# Fitting a nanobody to a PilZ domain-containing protein

This site on a PilZ domain-containing protein from Gammaproteobacteria poses a mixed chemical problem. Its loops and short stretch of strand present oily side chains alongside polar backbone groups, so a binder has to cover the former without stranding the latter away from water.

The binder is a nanobody, with three variable loops (CDR1 to CDR3) on a supporting framework. All structures and outcomes here come from computation, not measurement. Residues are numbered sequentially along each chain, without an antibody numbering scheme.

Target sequence: MQNFVLKFNNDRELYMAYMPFLKHGGLFIKTEEQLELGDEISLEVLMPGEIEVAKLDTVVCWITPHGAQNGTEPGVGVAFVTDENHIRNQIESALGRMLNSKDPTYTM

Starting nanobody and first running best: QLQLVESGGGLVQAGGSMRLSCAASRNFDIEIWGWHRQAPGKQRELVAKIYDKRTWYADSVKGRFTISRDNTKNTVYLQMNSLKVEDTAVYYCAAISSIGPPGYWGQGTQVTVSS

## Isoleucine 32 to tyrosine

What does an aromatic ring do at this CDR1 position?

It is predicted to weaken binding greatly, and the starting design stays. Ile32 rests against the target's Phe21 and Met108, whereas the tyrosine candidate has no reliable placement. The space probably suits a compact hydrocarbon better than a long ring with a polar tip.

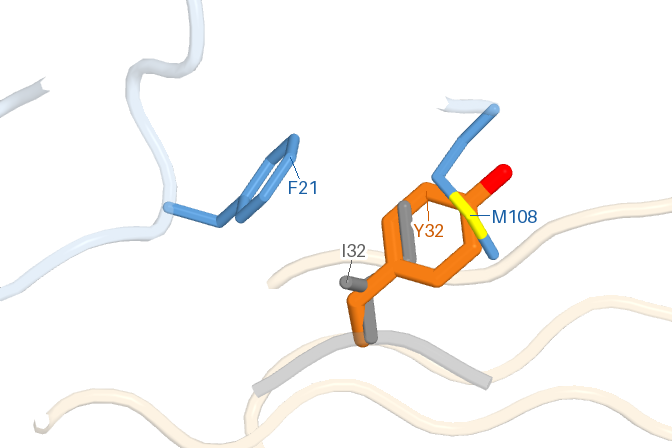
Isoleucine 32 to tyrosine beside target Phe21 and Met108, with the old side chain gray, the new one orange and the target blue. The close-ups each come from a single predicted structure, whose polar contacts are dashed; the discussion ignores those that don't recur across predictions.

## Arginine 54 to methionine, serine 98 to tryptophan

How do two hydrophobic replacements for polar residues fare?

The candidate is far less likely to bind, by the model, and is dropped. Arg54 hydrogen-bonds to the backbone of target Asn100 and Ser101, while Ser98 pairs backbone to backbone with target Lys23. No dependable complex emerges afterward, and either change could be responsible.

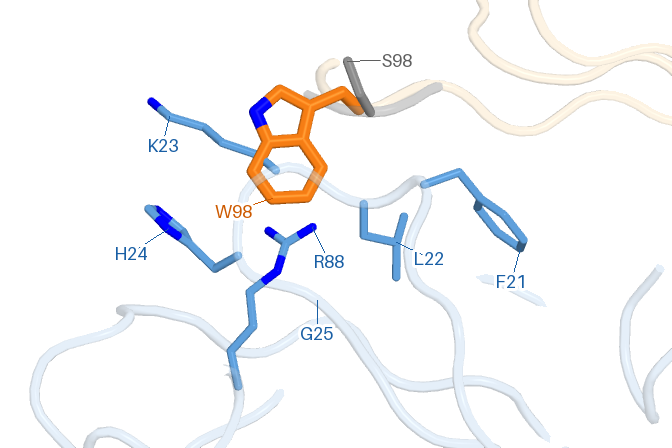
Serine 98 to tryptophan, overlaid on the earlier pose near target Phe21, Leu22 and Lys23.

## Serine 97 to methionine, proline 102 to valine

What follows when CDR3 takes both changes?

The modelled interface deteriorates sharply, so neither is kept. Ser97 only grazes target Leu22, and Pro102 lies against target Leu37 and Cys61. The candidate cannot be placed with confidence, perhaps because added bulk or an altered backbone disturbs the loop.

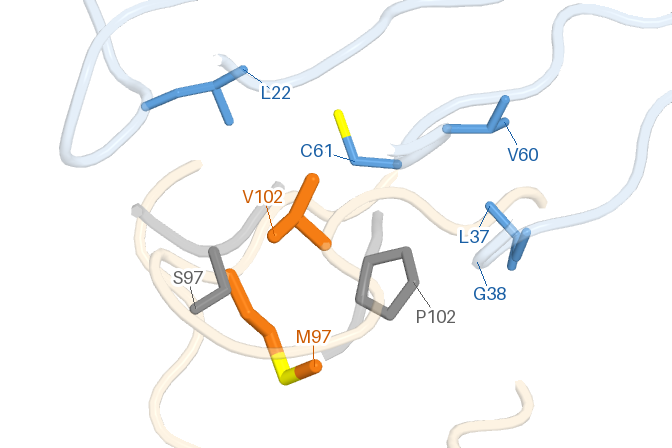
Serine 97 to methionine and proline 102 to valine, near target Leu22, Leu37 and Cys61.

## Lysine 53 to glycine

Does removing this CDR2 side chain matter?

The change is predicted to strengthen binding, and Gly53 enters the running best. Neither residue makes a lasting contact with the target, so contacts do not explain the gain. Glycine may let the loop turn more comfortably.

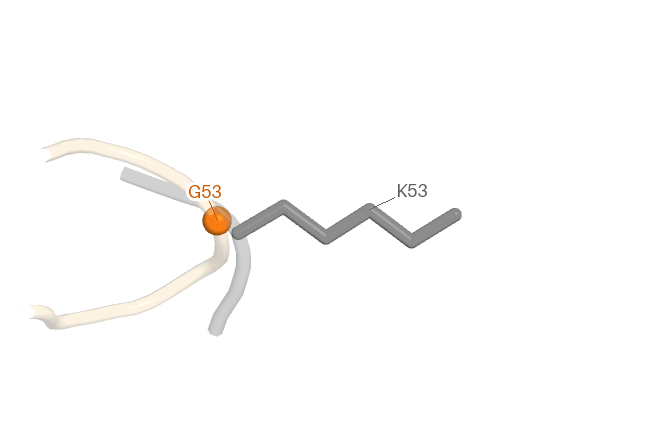
Lysine 53 to glycine, with no target residue near enough to draw.

## Glutamate 31 to tryptophan, serine 98 to methionine

What if CDR1 and CDR3 both gain oily bulk?

Predicted binding becomes much weaker, and the pair is set aside. In the running best, Glu31 brushes target Phe21 and Ser98 shares a backbone hydrogen bond with target Lys23. The candidate has no trustworthy pose, and this comparison cannot separate the two changes.

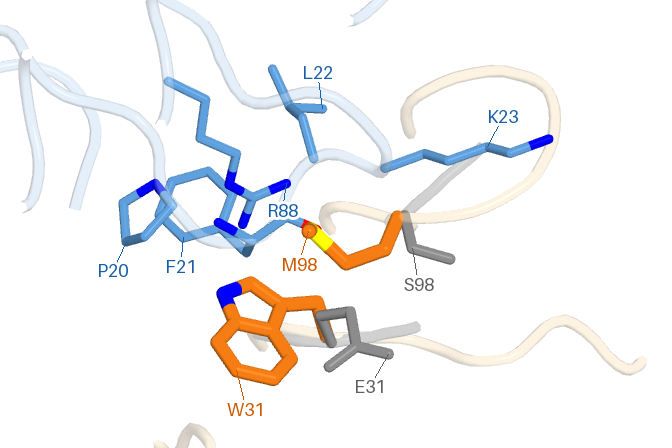
Glutamate 31 to tryptophan and serine 98 to methionine, overlaid on the earlier pose near target Phe21 and Lys23.

## Tryptophan 56 to aspartate, isoleucine 96 to leucine

How does the nanobody take a small acid in CDR2 and a shifted branch in CDR3?

By the model, it is much less likely to bind, and the running best stands. Trp56 covers target Lys102 and Pro104, while Ile96 nestles among target Phe21, Trp62 and Met108. Losing the broad ring or reshaping that hydrophobic fit could explain why no convincing complex remains.

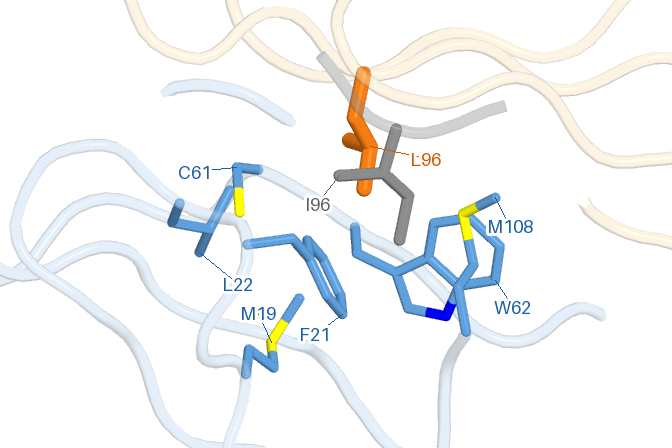
Isoleucine 96 to leucine among target Phe21, Trp62 and Met108.

## Glycine 103 to glutamine

What happens when this CDR3 position acquires a side chain?

The modelled interface deteriorates severely, so glycine stays. Gly103 forms a backbone hydrogen bond with Cys61 in the target's strand, but the glutamine candidate finds no secure placement. Such a close approach between backbones probably leaves little room for a long side chain.

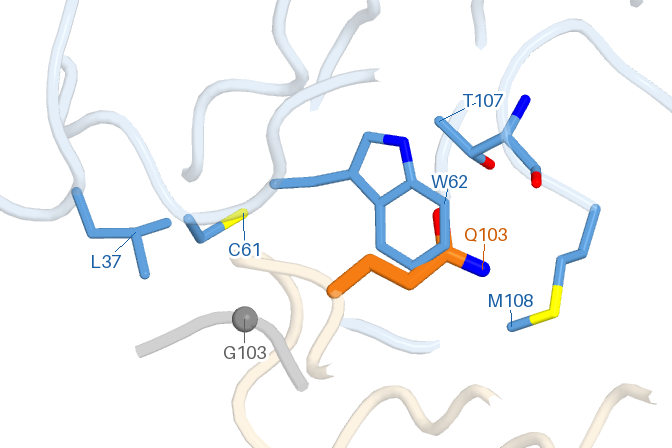
Glycine 103 to glutamine, overlaid on the earlier pose near target Leu37, Cys61 and Trp62.

## Tyrosine 51 to tryptophan, tryptophan 56 to methionine

What comes of enlarging one CDR2 aromatic and removing another?

Together they are predicted to weaken binding greatly, and both are discarded. Tyr51 meets target Phe21, and Trp56 lies over target Lys102 and Pro104. The new contacts are too uncertain to read, though the loss suggests that at least one original ring's shape matters.

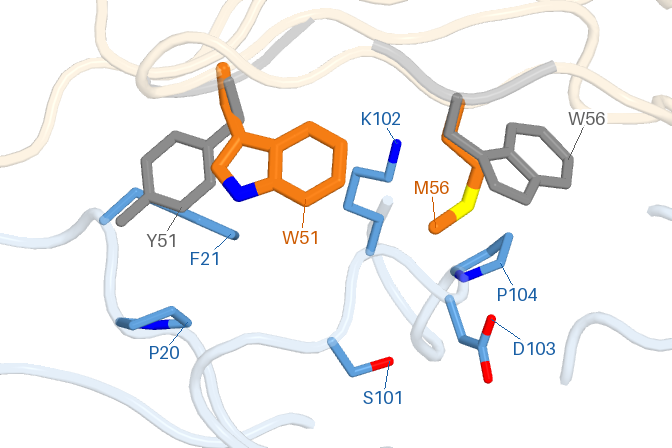
Tyrosine 51 to tryptophan and tryptophan 56 to methionine, overlaid on the earlier pose near target Phe21, Lys102 and Pro104.

## Proline 101 to tyrosine, proline 102 to leucine

How does CDR3 behave without its neighboring prolines?

The candidate is less likely to bind, by the model, and is not adopted. Pro101 contacts target Cys61, and Pro102 target Leu37. Afterward, Tyr101 reaches target Phe21, Leu22 and Lys23, while Leu102 takes over against Cys61. The new packing may not repay the cost of rearranging the loop.

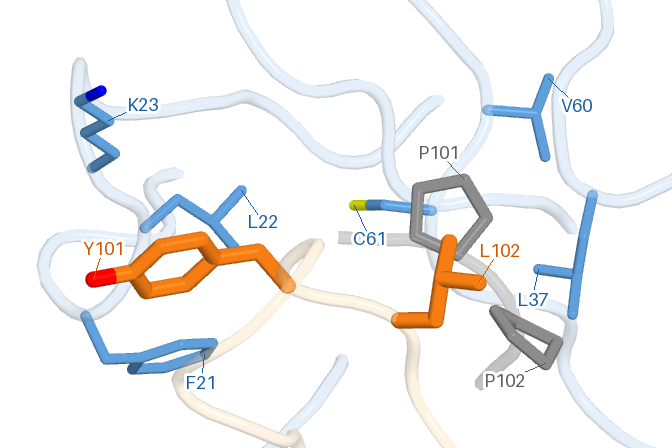
Proline 101 to tyrosine and proline 102 to leucine near target Phe21, Leu37 and Cys61, with the old binder overlaid on the new pose.

## Tyrosine 51 to glutamine, glycine 103 to serine

What do two neutral, polar replacements bring?

They are predicted to weaken binding, leaving the running best unchanged. Gln51 only skims target Phe21, where tyrosine sits snugly. Ser103 keeps the backbone bond to target Cys61, adds another hydrogen bond there and touches target Trp62. The binder's Ala94 and Tyr104 also gain contact with target Met108 and Leu37, respectively. Lost aromatic packing or strain at position 103 may outweigh these additions.

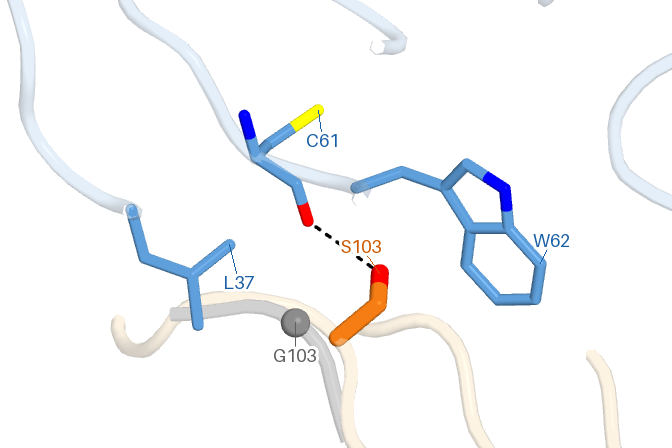
Glycine 103 to serine beside target Leu37, Cys61 and Trp62.

## Serine 98 to methionine

What does this change do on its own?

It makes binding far less likely, by the model, so serine remains. The backbone bond from Ser98 to target Lys23 gives way to an uncertain pose. Methionine alone is thus enough for a loss like that of its earlier pairing with Trp31, possibly because its length disrupts the backbone's approach.

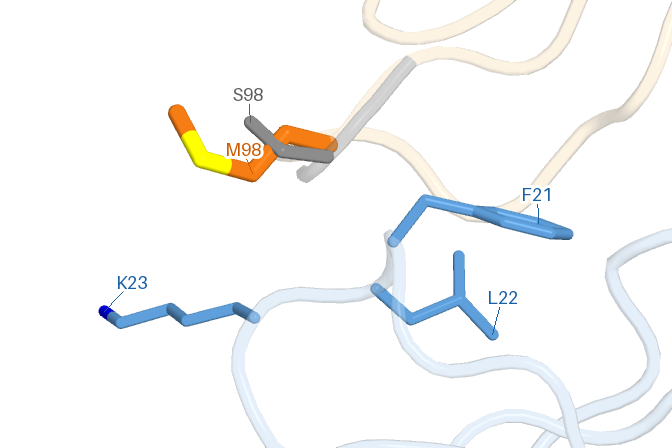
Serine 98 to methionine beside target Phe21, Leu22 and Lys23.

## Glutamate 31 to lysine, isoleucine 99 to aspartate

What is the effect of reversing a CDR1 charge and adding an acid to CDR3?

The modelled interface improves, and both changes join the running best. Lys31 settles against target Phe21, which glutamate hardly reaches, and the binder's Ala94 gains contact with target Met108. Position 99 has no persistent contact before or after. Lysine's hydrocarbon stem may suit the ring, but neither change is tested alone.

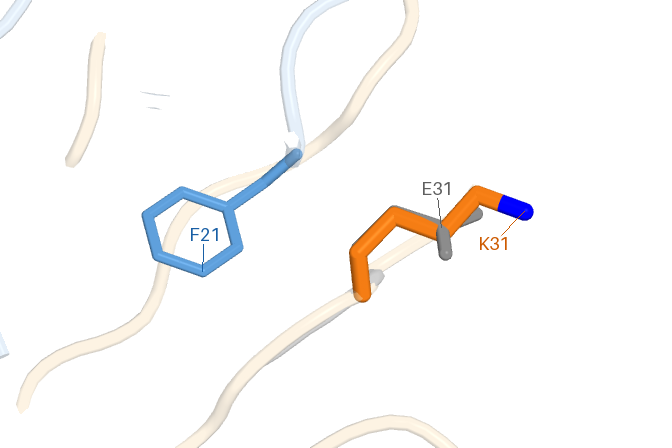
Glutamate 31 to lysine beside target Phe21.

## Arginine 54 to glycine, proline 102 to glycine

How does a further glycine in each of CDR2 and CDR3 play out?

The pair is predicted to strengthen binding greatly and is carried forward. Arg54's hydrogen bond to target Asn100 disappears, and its packing on target Lys102 fades to a light touch. Gly102 merely brushes target Leu22 and Cys61, where proline rests on Leu37 and Cys61.

Elsewhere, the binder's Gly53 replaces its Thr55 as a backbone hydrogen-bond partner for target Lys102, and Ile96 gains contact with target Leu22. More pliable loops may let neighboring residues seat better, though the credit belongs to the pair.

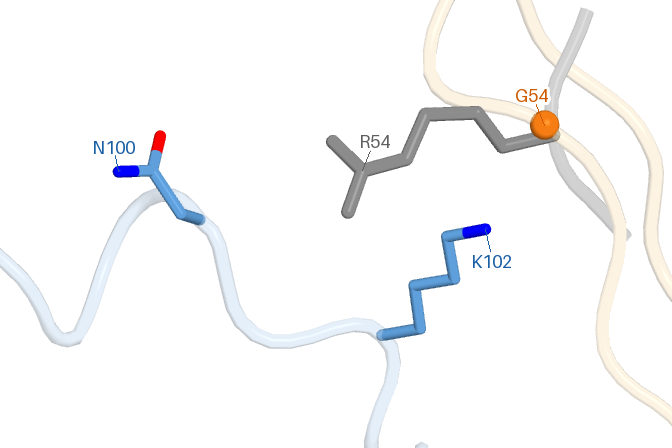
Arginine 54 to glycine beside target Asn100 and Lys102.

## Lysine 31 to methionine, lysine 49 to tryptophan

What if two interface lysines become hydrophobic?

Predicted binding falls steeply, and both lysines stay. Lys31 leans on target Phe21, while Lys49 hydrogen-bonds to the backbone of target Lys102 and Met108 and lies against the latter. No reliable pose survives. Tryptophan probably cannot reproduce those bonds, although Met31 may contribute to the loss.

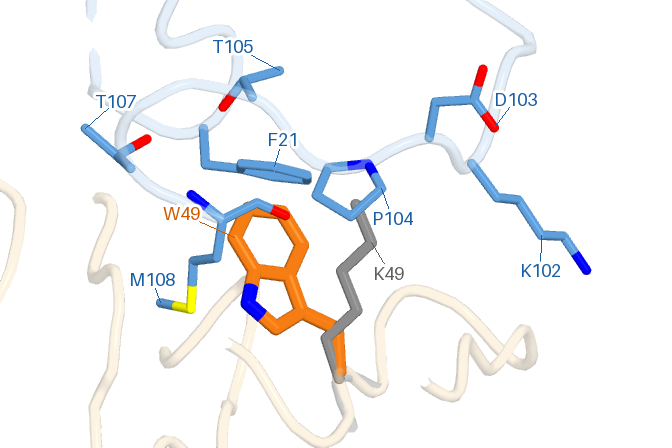
Lysine 49 to tryptophan, overlaid on the earlier pose near target Lys102, Pro104 and Met108.

## Proline 101 to tryptophan

Does a large ring make a difference at this point in CDR3?

Predicted binding is essentially unchanged, and the running best keeps proline. Both residues make only glancing contact with target Cys61, suggesting that the extra bulk stays mostly outside the interface.

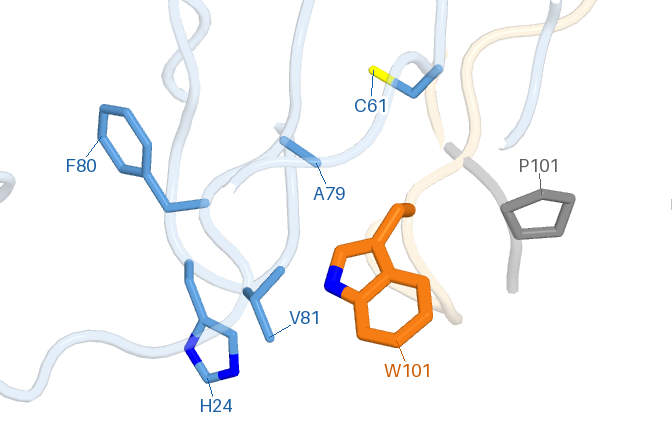
Proline 101 to tryptophan near target His24, Cys61 and Phe80.

## Lysine 31 to isoleucine, serine 98 to glutamate

How do a branched hydrocarbon in CDR1 and an acid in CDR3 combine?

The modelled interface deteriorates greatly, so neither is retained. Ile31 preserves contact with target Phe21, and Glu98 presses against target Lys23, which serine now only grazes. However, Gly53 loses its bond to target Lys102, and Ile96 parts from target Leu22. A local gain seems to come at the expense of the wider fit.

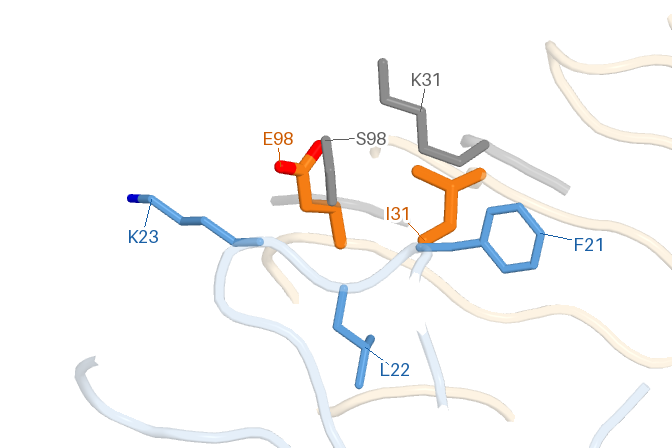
Lysine 31 to isoleucine and serine 98 to glutamate, near target Phe21, Leu22 and Lys23.

## Tyrosine 51 to isoleucine, alanine 95 to glutamate

What results from trading away a CDR2 ring while adding charge to CDR3?

Binding is less likely, by the model, and the running best holds. Ile51 still meets target Phe21, and Glu95, like alanine, scarcely reaches target Trp62 and Met108. The binder's His36, Lys49 and Tyr104 gain packing, but Gly53 loses its bond to target Lys102. That loss, or a charge near oily residues, may be the cost.

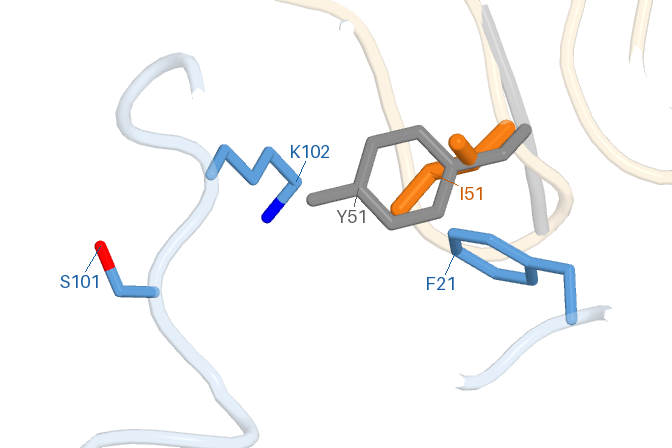
Tyrosine 51 to isoleucine near target Phe21, Ser101 and Lys102.

## Tyrosine 51 to valine, glycine 103 to leucine

Where do branched hydrocarbons at both positions lead?

They are predicted to weaken binding severely and are not kept. Val51 loses tyrosine's contact with target Phe21, and Leu103 touches target Trp62 but lacks glycine's backbone bond to Cys61. The pose shifts, separating Ala94 from target Trp62 and Ile96 from target Leu22, and breaking Trp105's bond to target Ile63. Leucine may wedge the backbones apart, though its effect is not isolated.

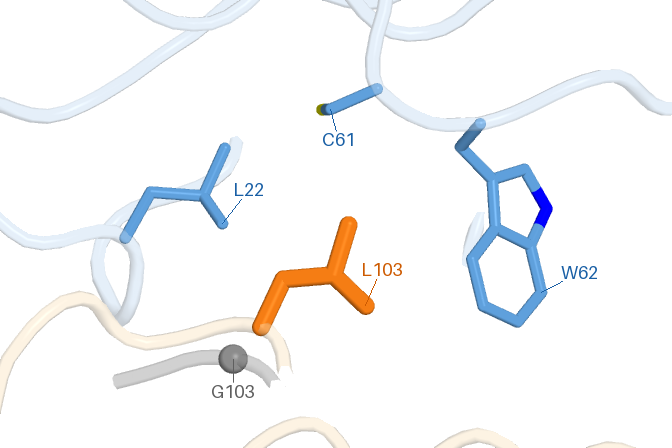
Glycine 103 to leucine near target Leu22, Cys61 and Trp62, with the old binder overlaid on the new pose.

## The resulting design

The best design overall carries lysine 53 to glycine, glutamate 31 to lysine, isoleucine 99 to aspartate, arginine 54 to glycine and proline 102 to glycine. By the model, it is far more likely to bind than the start, and its interface is predicted with confidence.

Final sequence: QLQLVESGGGLVQAGGSMRLSCAASRNFDIKIWGWHRQAPGKQRELVAKIYDGGTWYADSVKGRFTISRDNTKNTVYLQMNSLKVEDTAVYYCAAISSDGPGGYWGQGTQVTVSS

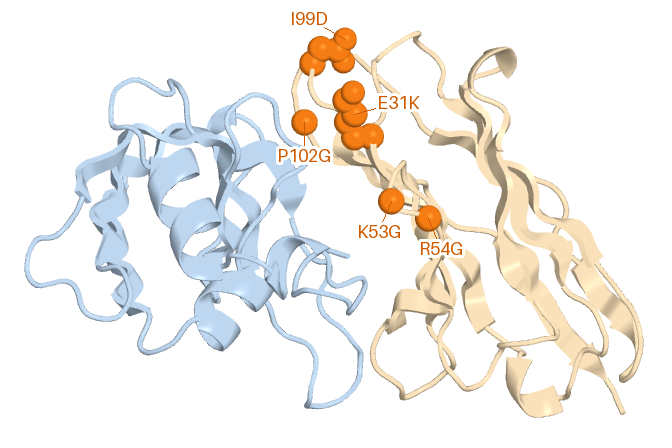
The whole final complex, with the target pale blue, the binder pale orange and side chains that differ from the start as orange spheres.

## What does this target want from a binder?

The predictions favor closely fitted hydrophobic cover for the target's Phe21, Trp62 and Met108. The binder supplies it through compact Ile32, Ala94 and Ile96 and aromatic Tyr51 and Trp105, with Lys31 also meeting Phe21. Trp56 adds a broad ring over target Lys102 and Pro104.

They also favor hydrogen bonds to the target's backbone, from the binder's Lys49 and Gly53 around target Lys102, and from Gly103 and Trp105 along the strand. Glycine is preferred at binder position 53 and, as a pair, at 54 and 102.

The changes to avoid, by the model, are added bulk at binder positions 32, 98 and 103. Replacing Lys49, Tyr51, Trp56 or Ile96 also looks risky, although that evidence comes only from paired changes. Overall, the predictions favor preserving the existing fit over adding contacts with larger side chains.